A methionine on a helix of the target, an HTH domain-containing protein from Enterobacterales, lies at the centre of the site, with nonpolar residues on one side and charged ones on the other. The binder is a nanobody (VHH) of 117 residues, numbered sequentially along the chain. All structures and effects here are computed, not measured.

Target: MASRRKSELEQMVIEVLKRSKEPLSLLKITEKIIEVAPSLLRGATPSNSLYSIIYKREKRREADGDAAVFLRLNKGRLVYYTLADKKK

Starting nanobody: QVQLQESGGGLVEAGGSLRLSCLGSGLFSRIYRVGWFRQAPGKEREFVASINTLVSFTNYADSVKGRFTISRDNAKNTVYLQMSSLKPEDTAVYYCAGELGVNDYVWGQGTQVTVSS

This is the structural model for those sequences.
């Protein structure tokens, strides 16, 4: 049950990034998910919850030899996300 | 606002199939999750299945897994419940419900499904 909610959250992150014309910060991704599906991200620190999910799922893929889903971009001290298969 | 209308109910023999439809009107795009619930006479309303309309993520009650399939057609603002291998205990009024927010739902009027032995 908790595992299925985390999978649903990751699919929502992927959908948000698919619809974006530009890479998004974690805060912006969080805002977009709360806007459309608030019951998926509850609690005091929703962006930290989302970071934890993204990080843990990418670590698992790396350990399993699977391709990454997300691409993390650094612009100075700021971090943005896009989909790994979306870069050109 | 958003309104939901169920259709496709009826009388069917055990082992048969039915497809229910949940047609949305108004601001249907505001609903990110649609669920099917059912209520048999003398029983409380119970969850059957749900779908996230944005990413097609689905959930099923254990009692219907493998027999029922929920799906969506966003172009038609419609969510379907394909029911197969029906049993007399599936007899109920079936409701669709749309989740607008935390504890904020819109409900249809219901459609009767009767499964005879």
């Amino acid at each position: 049950m908790a595992s299925r909610r985390k999978s649903e959250l990751e699919q929502m992150v992927i959908e948000v990034l698919k619809r974006s014309k530009e890479p998004l910060s974690l805060l912006k991704i969080t805002e977009k998910i709360i806007e459309v599906a608030p019951s998926l991200l509850r609690g005091a620190t929703p962006s930290n919850s989302l970071y934890s999910i993204i990080y843990k799922r990418e670590k698992r893929r790396e350990a399993d030899g699977d391709a990454a889903v997300f691409l993390r971009l650094n612009k100075g001290r700021l971090v943005y996300y896009t989909l790994a298969d979306k870069k050109k | 606002q958003v309104q939901l209308q169920e259709s496709g109910g009826g009388l069917v023999e055990a082992g048969g199939s039915l497809r229910l439809s949940c047609l949305g009107s108004g601001l249907f795009s505001r609903i990110y999750r649609v669920g099917w619930f059912r209520q048999a006479p003398g029983k409380e309303r119970e969850f059957v299945a749900s779908i996230n309309t944005l990413v097609s993520f689905t959930n099923y009650a254990d009692s219907v897994k493998g027999r029922f399939t929920i799906s969506r057609d966003n172009a038609k603002n419609t969510v379907y419940l394909q029911m197969s291998s029906l049993k007399p205990e599936d007899t109920a009024v079936y409701y669709c419900a749309g989740e607008l927010g935390v504890n904020d739902y819109v409900w249809g009027q219901g459609t009767q499904v009767t499964v005879s032995s």

In the starting model, the binder's CDR2 lies along the target's helical stretch from R4 to E15, which includes that methionine, M12. CDR1 and CDR3 meet the target between V36 and L40. Each variant is compared with its parent, the best design so far.

L54S, in CDR2, ranks far lower than the starting design. The leucine rests against the target's M12 and V36, and with serine there is no reliable model of the complex. A small polar side chain probably cannot cover this nonpolar patch.

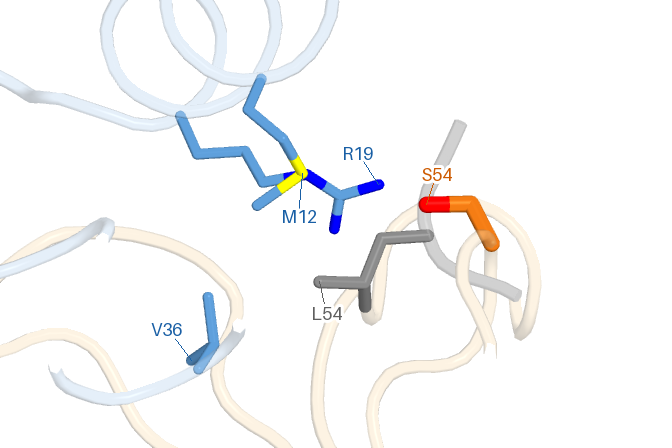
L54S with the target's M12, R19 and V36, showing the old side chain in gray, the new one in orange and target residues in blue. Here and below, any dashes link polar atoms that lie close in one sampled model; a bond that most other predictions lack is treated as absent in the text.

N59S, also in CDR2, leaves the ranking essentially unchanged. The asparagine hydrogen-bonds to the target's R4, whereas the shorter serine makes no lasting contact, and the backbone bond from the binder's T58 to R4 goes too. These bonds appear to contribute little. The parent keeps N59.

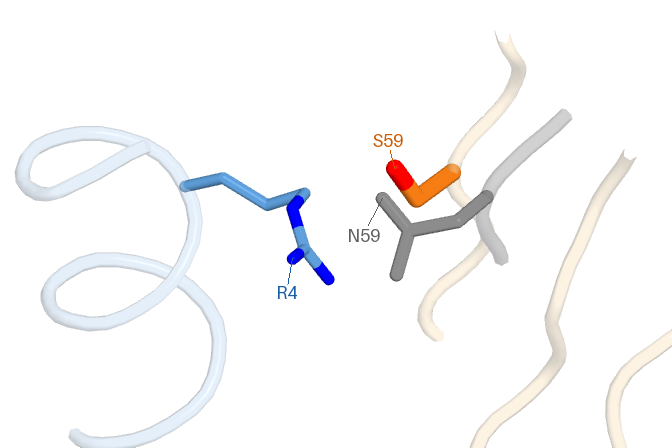
N59S beside the target's R4.

Y32W, in CDR1, is expected to be a stronger binder and becomes the parent. Tyrosine lies against the target's V36, A37 and L40 and hydrogen-bonds to S39. Tryptophan keeps the nonpolar contacts and adds P38, but the bond to S39 is lost, as is a salt bridge between the binder's R33 and the target's E8. The broader ring seems to gain more on this nonpolar surface than those polar interactions were worth.

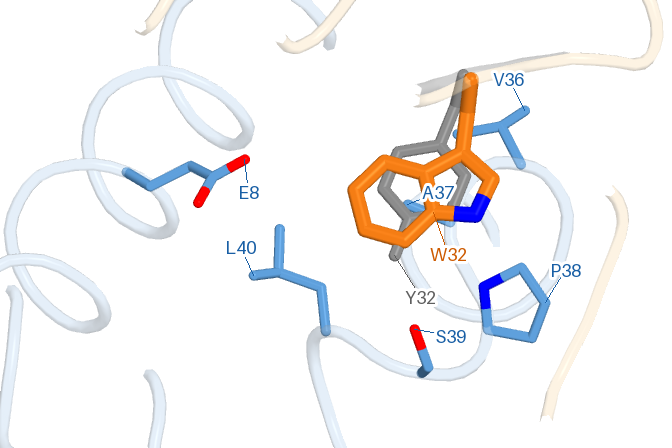
Y32W with the target's E8, V36, A37, P38, S39 and L40.

L54F ranks higher and is carried forward alongside W32. Phenylalanine retains the leucine's contacts with the target's M12 and V36 and extends to E15, V16 and R19. Even glutamate and arginine have hydrocarbon stems on which a ring can rest. Taken with the serine result, this suggests that position 54 rewards a large nonpolar side chain.

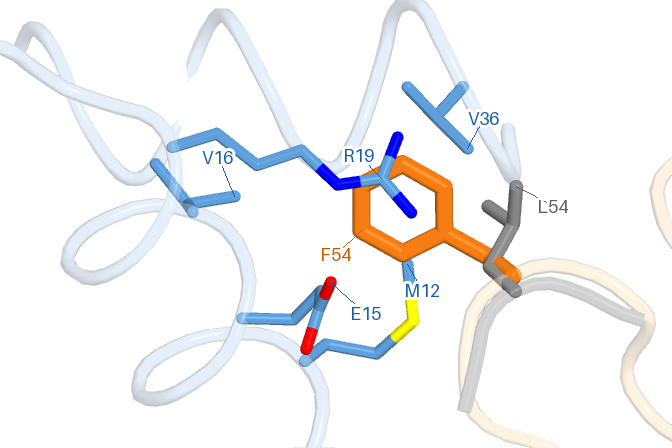
L54F among the target's M12, E15, V16, R19 and V36.

W32L/N52H/E99S, spanning all three CDRs, is expected to be a much weaker binder and is dropped. In the parent, W32 covers the target's V36, A37, P38 and L40, N52 hydrogen-bonds to E8, and E99 to S39. The variant has no dependable pose. A smaller nonpolar surface or the disruption of either bond could be responsible, and their shares cannot be separated.

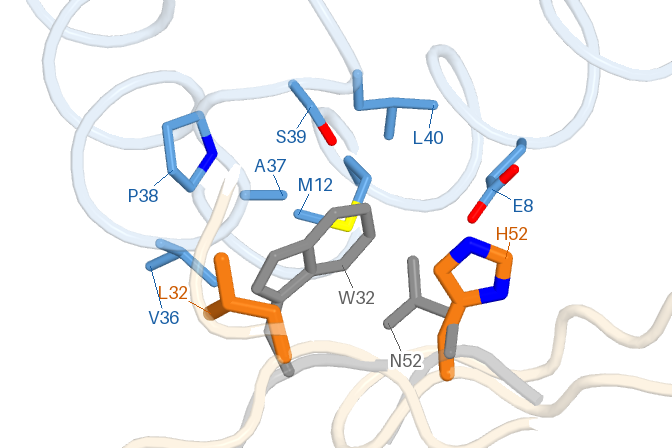
W32L and N52H, laid onto the earlier design's pose, with the target's E8, M12 and V36 to L40.

With F57N, in CDR2, the design ranks far lower. The phenylalanine lies along the target's R4, S7, E8 and Q11, and the asparagine variant cannot be placed with confidence. Although these target residues are polar, they seem to serve as a shelf for a flat ring, which a small amide would not replace.

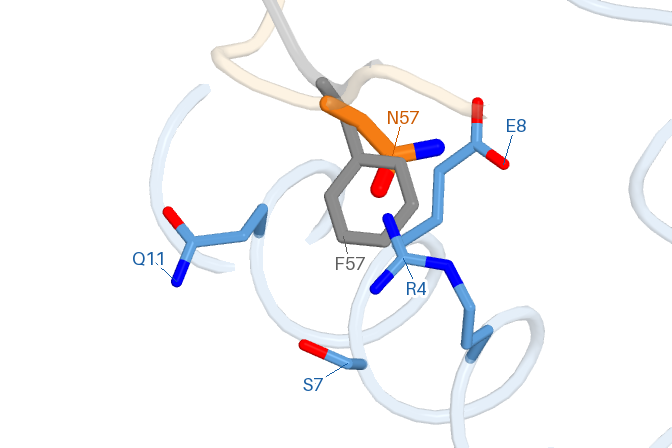
F57N, laid onto the earlier design's pose, with the target's R4, S7, E8 and Q11.

G101S, in CDR3, also ranks far below the parent. The glycine only grazes the target's P38, yet serine leaves the binding pose uncertain. So slight a contact does not explain the result.

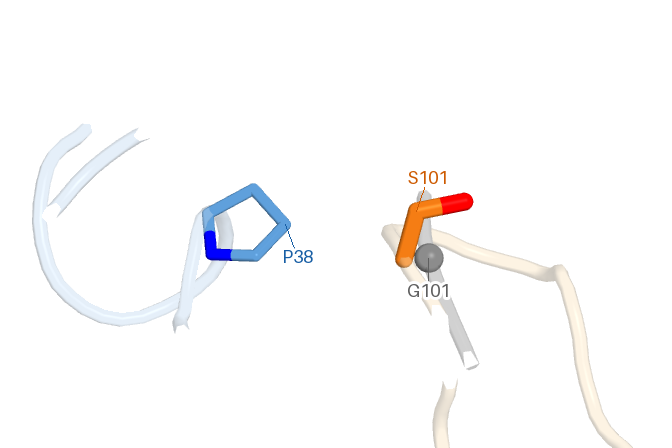
G101S near the target's P38.

R33H, in CDR1, is expected to be a weaker binder. The arginine now just brushes the target's S39, and histidine has no persistent contact. The neighbouring W32 also loses touch with the target's P38, so the cost may be indirect and particular to this parent. R33 stays.

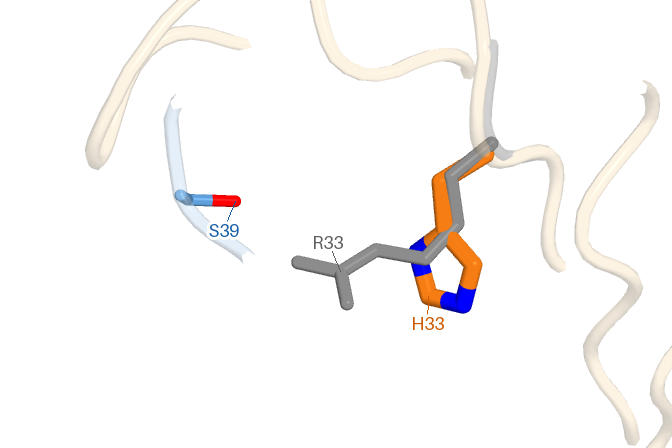
R33H near the target's S39.

F57A ranks much lower. Of the ring's contacts with the target's R4, S7, E8 and Q11, alanine keeps only E8. Elsewhere, the binder's N52 settles against E8, while F54 loses the target's V16. Alanine is nonpolar but tiny, which suggests that position 57 needs surface area and that removing it can disturb the rest of CDR2.

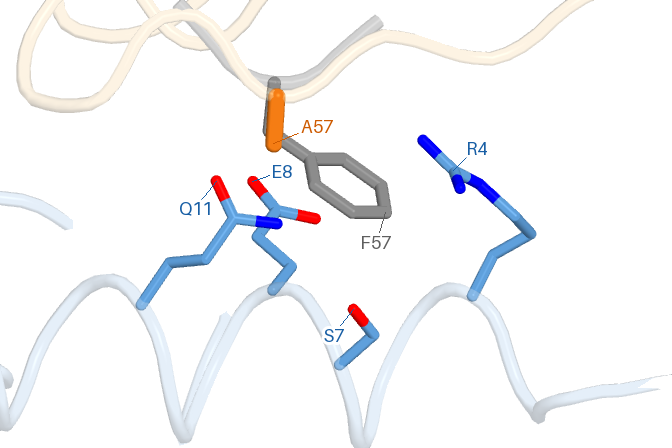
F57A with the target's R4, S7, E8 and Q11.

R33P/F54L/F57L is expected to bind far more weakly than the parent, and no credible pose emerges. It shrinks both CDR2 rings, the one bridging the target's M12 and V36 and the one lying along R4 to Q11. It also puts a backbone-constraining proline into CDR1, where arginine skims the target's S39. Leucine has already ranked below phenylalanine at 54, but this variant cannot apportion the loss.

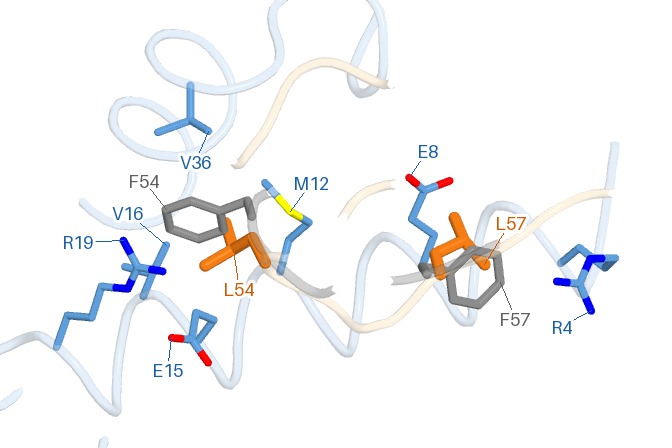
F54L and F57L, laid onto the earlier design's pose, with the target's R4, E8, M12, E15, V16, R19 and V36.

F54W/G101S/D104N ranks higher, and all three substitutions pass into the new parent. W54 keeps the target's M12, E15, R19 and V36 but not V16, and the binder's W32 loses P38. In CDR3, S101 grazes the target's P38 as glycine did, and position 104 has no stable contact as either aspartate or asparagine.

The larger ring may cover its patch better, and D104N removes a negative charge, but neither is tested alone and the contacts show no obvious gain. G101S ranked far lower by itself, so its effect apparently depends on the accompanying residues.

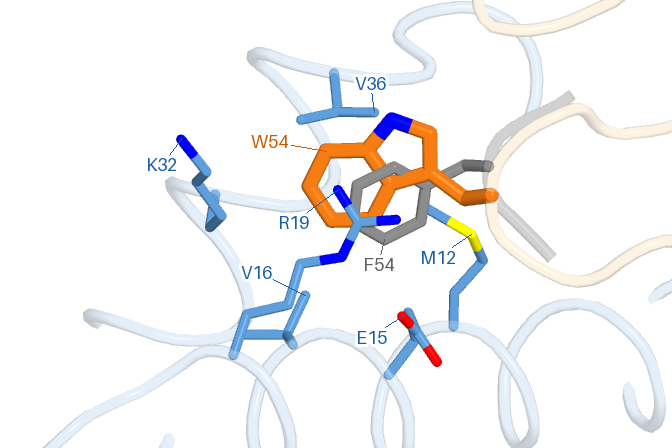
F54W with the target's M12, E15, V16, R19, K32 and V36.

V102D, in CDR3, ranks about level with the parent and is not kept. Valine touches the target's P38, S39 and R42. Aspartate holds none of these and forms no steady salt bridge with R42. Meanwhile, the binder's S101 moves against the target's V36 and hydrogen-bonds to its backbone, which may offset the loss.

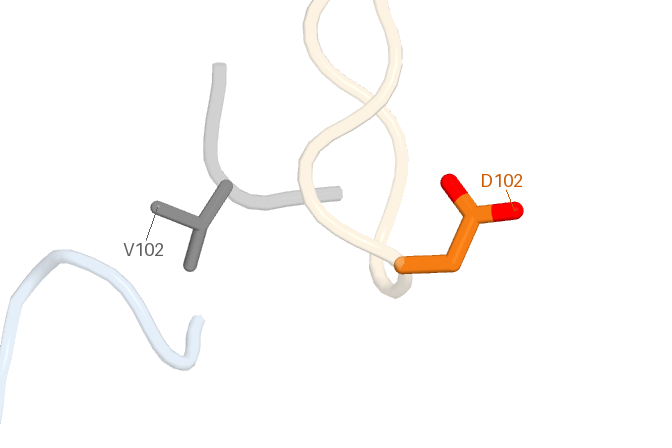
V102D, with the old binder laid onto the new pose and no target residue close enough to draw.

F57L, now on its own, is expected to be a weaker binder. In this parent the ring contacts the target's R4, S7 and E8, while leucine reaches only E8. The drop is milder than with alanine or asparagine, although those came from an earlier parent. Nonpolar bulk seems to substitute only partly for a flat aromatic face.

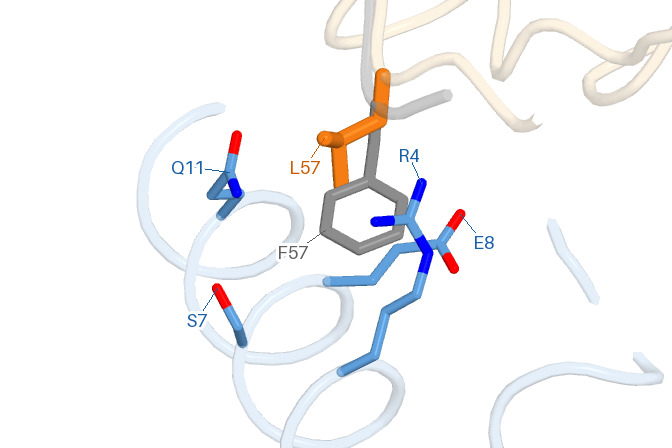
F57L with the target's R4, S7, E8 and Q11.

R33H, repeated on the current parent, makes no appreciable difference to the ranking. Again a marginal contact with the target's S39 disappears. This time the binder's W32 has no P38 contact to lose, which may be why the earlier penalty does not recur. The parent retains arginine.

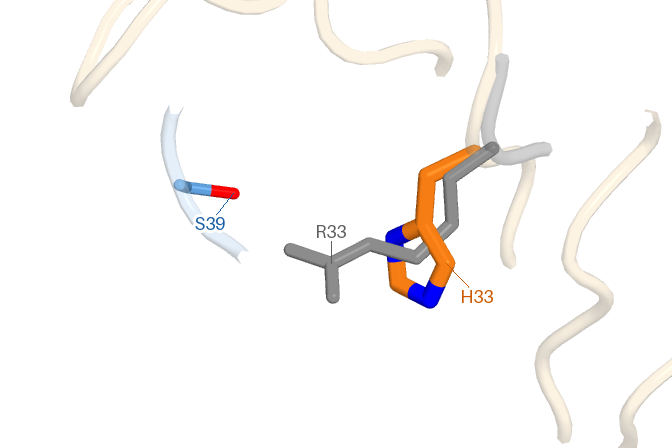
R33H and the target's S39.

T58D, in CDR2, ranks much the same and is not adopted. Threonine and aspartate both hydrogen-bond to the target's R4 through the binder's backbone, so the side chain can change without breaking the bond. The added negative charge brings no evident benefit, and the binder's F57 slips off the target's S7.

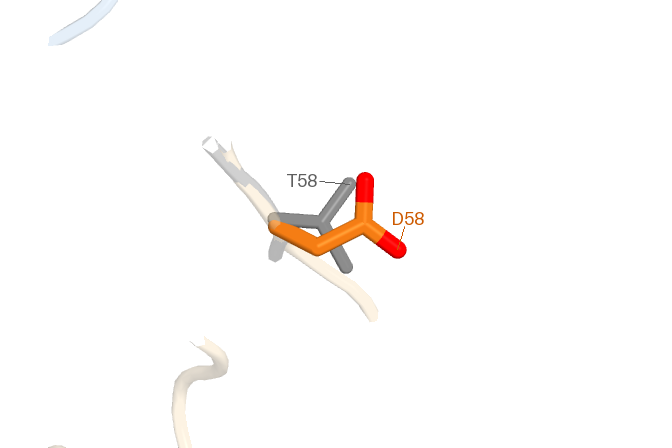
T58D, with no target residue near enough to be drawn.

V55G, in CDR2, is expected to be a far weaker binder. Valine sits against the target's Q11, M12 and E15, and with glycine the complex has no well-defined pose. Removing the side chain probably uncovers part of M12 and may also loosen the loop that carries W54 and F57.

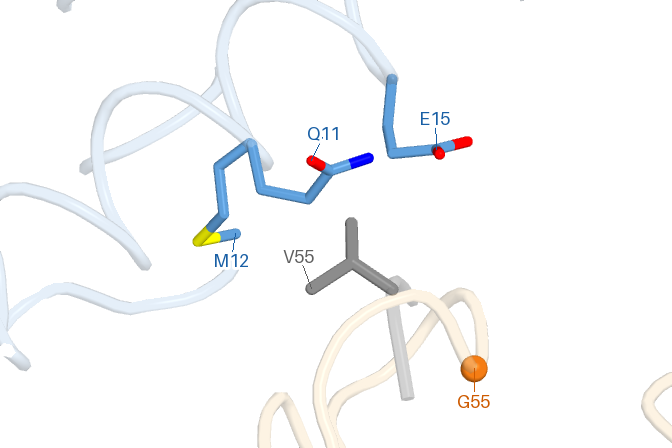
V55G with the target's Q11, M12 and E15.

The best design overall is Y32W/L54W/G101S/D104N relative to the start. It ranks far higher than the starting nanobody, and its interface is predicted with confidence.

Final nanobody: QVQLQESGGGLVEAGGSLRLSCLGSGLFSRIWRVGWFRQAPGKEREFVASINTWVSFTNYADSVKGRFTISRDNAKNTVYLQMSSLKPEDTAVYYCAGELSVNNYVWGQGTQVTVSS

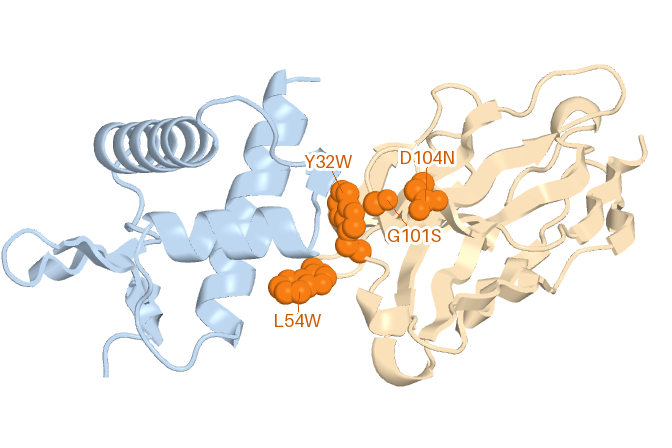
The final complex, with the target in pale blue, the binder in pale orange and the side chains that differ from the start as orange spheres.

For this target, the predictions favor broad nonpolar coverage from CDR2 and CDR1. Binder position 54 does best with a large aromatic over the target's M12 and V36, reaching to E15 and R19. Phenylalanine helps by itself, and tryptophan is part of the best combination. Position 55 needs a side chain such as valine against Q11, M12 and E15. Position 57 prefers phenylalanine along R4, S7 and E8, and position 32 prefers tryptophan on V36, A37 and L40.

The binder's hydrogen bonds from N52 to the target's E8 and from E99 to S39 persist in the best design, though neither is tested separately. Binder positions 58, 59 and 102 tolerate the substitutions tried, while 33 and 101 depend on context. The predictions argue against small or polar residues at 54 and 57, leucine at 57, and glycine at 55, even where the target surface opposite is charged.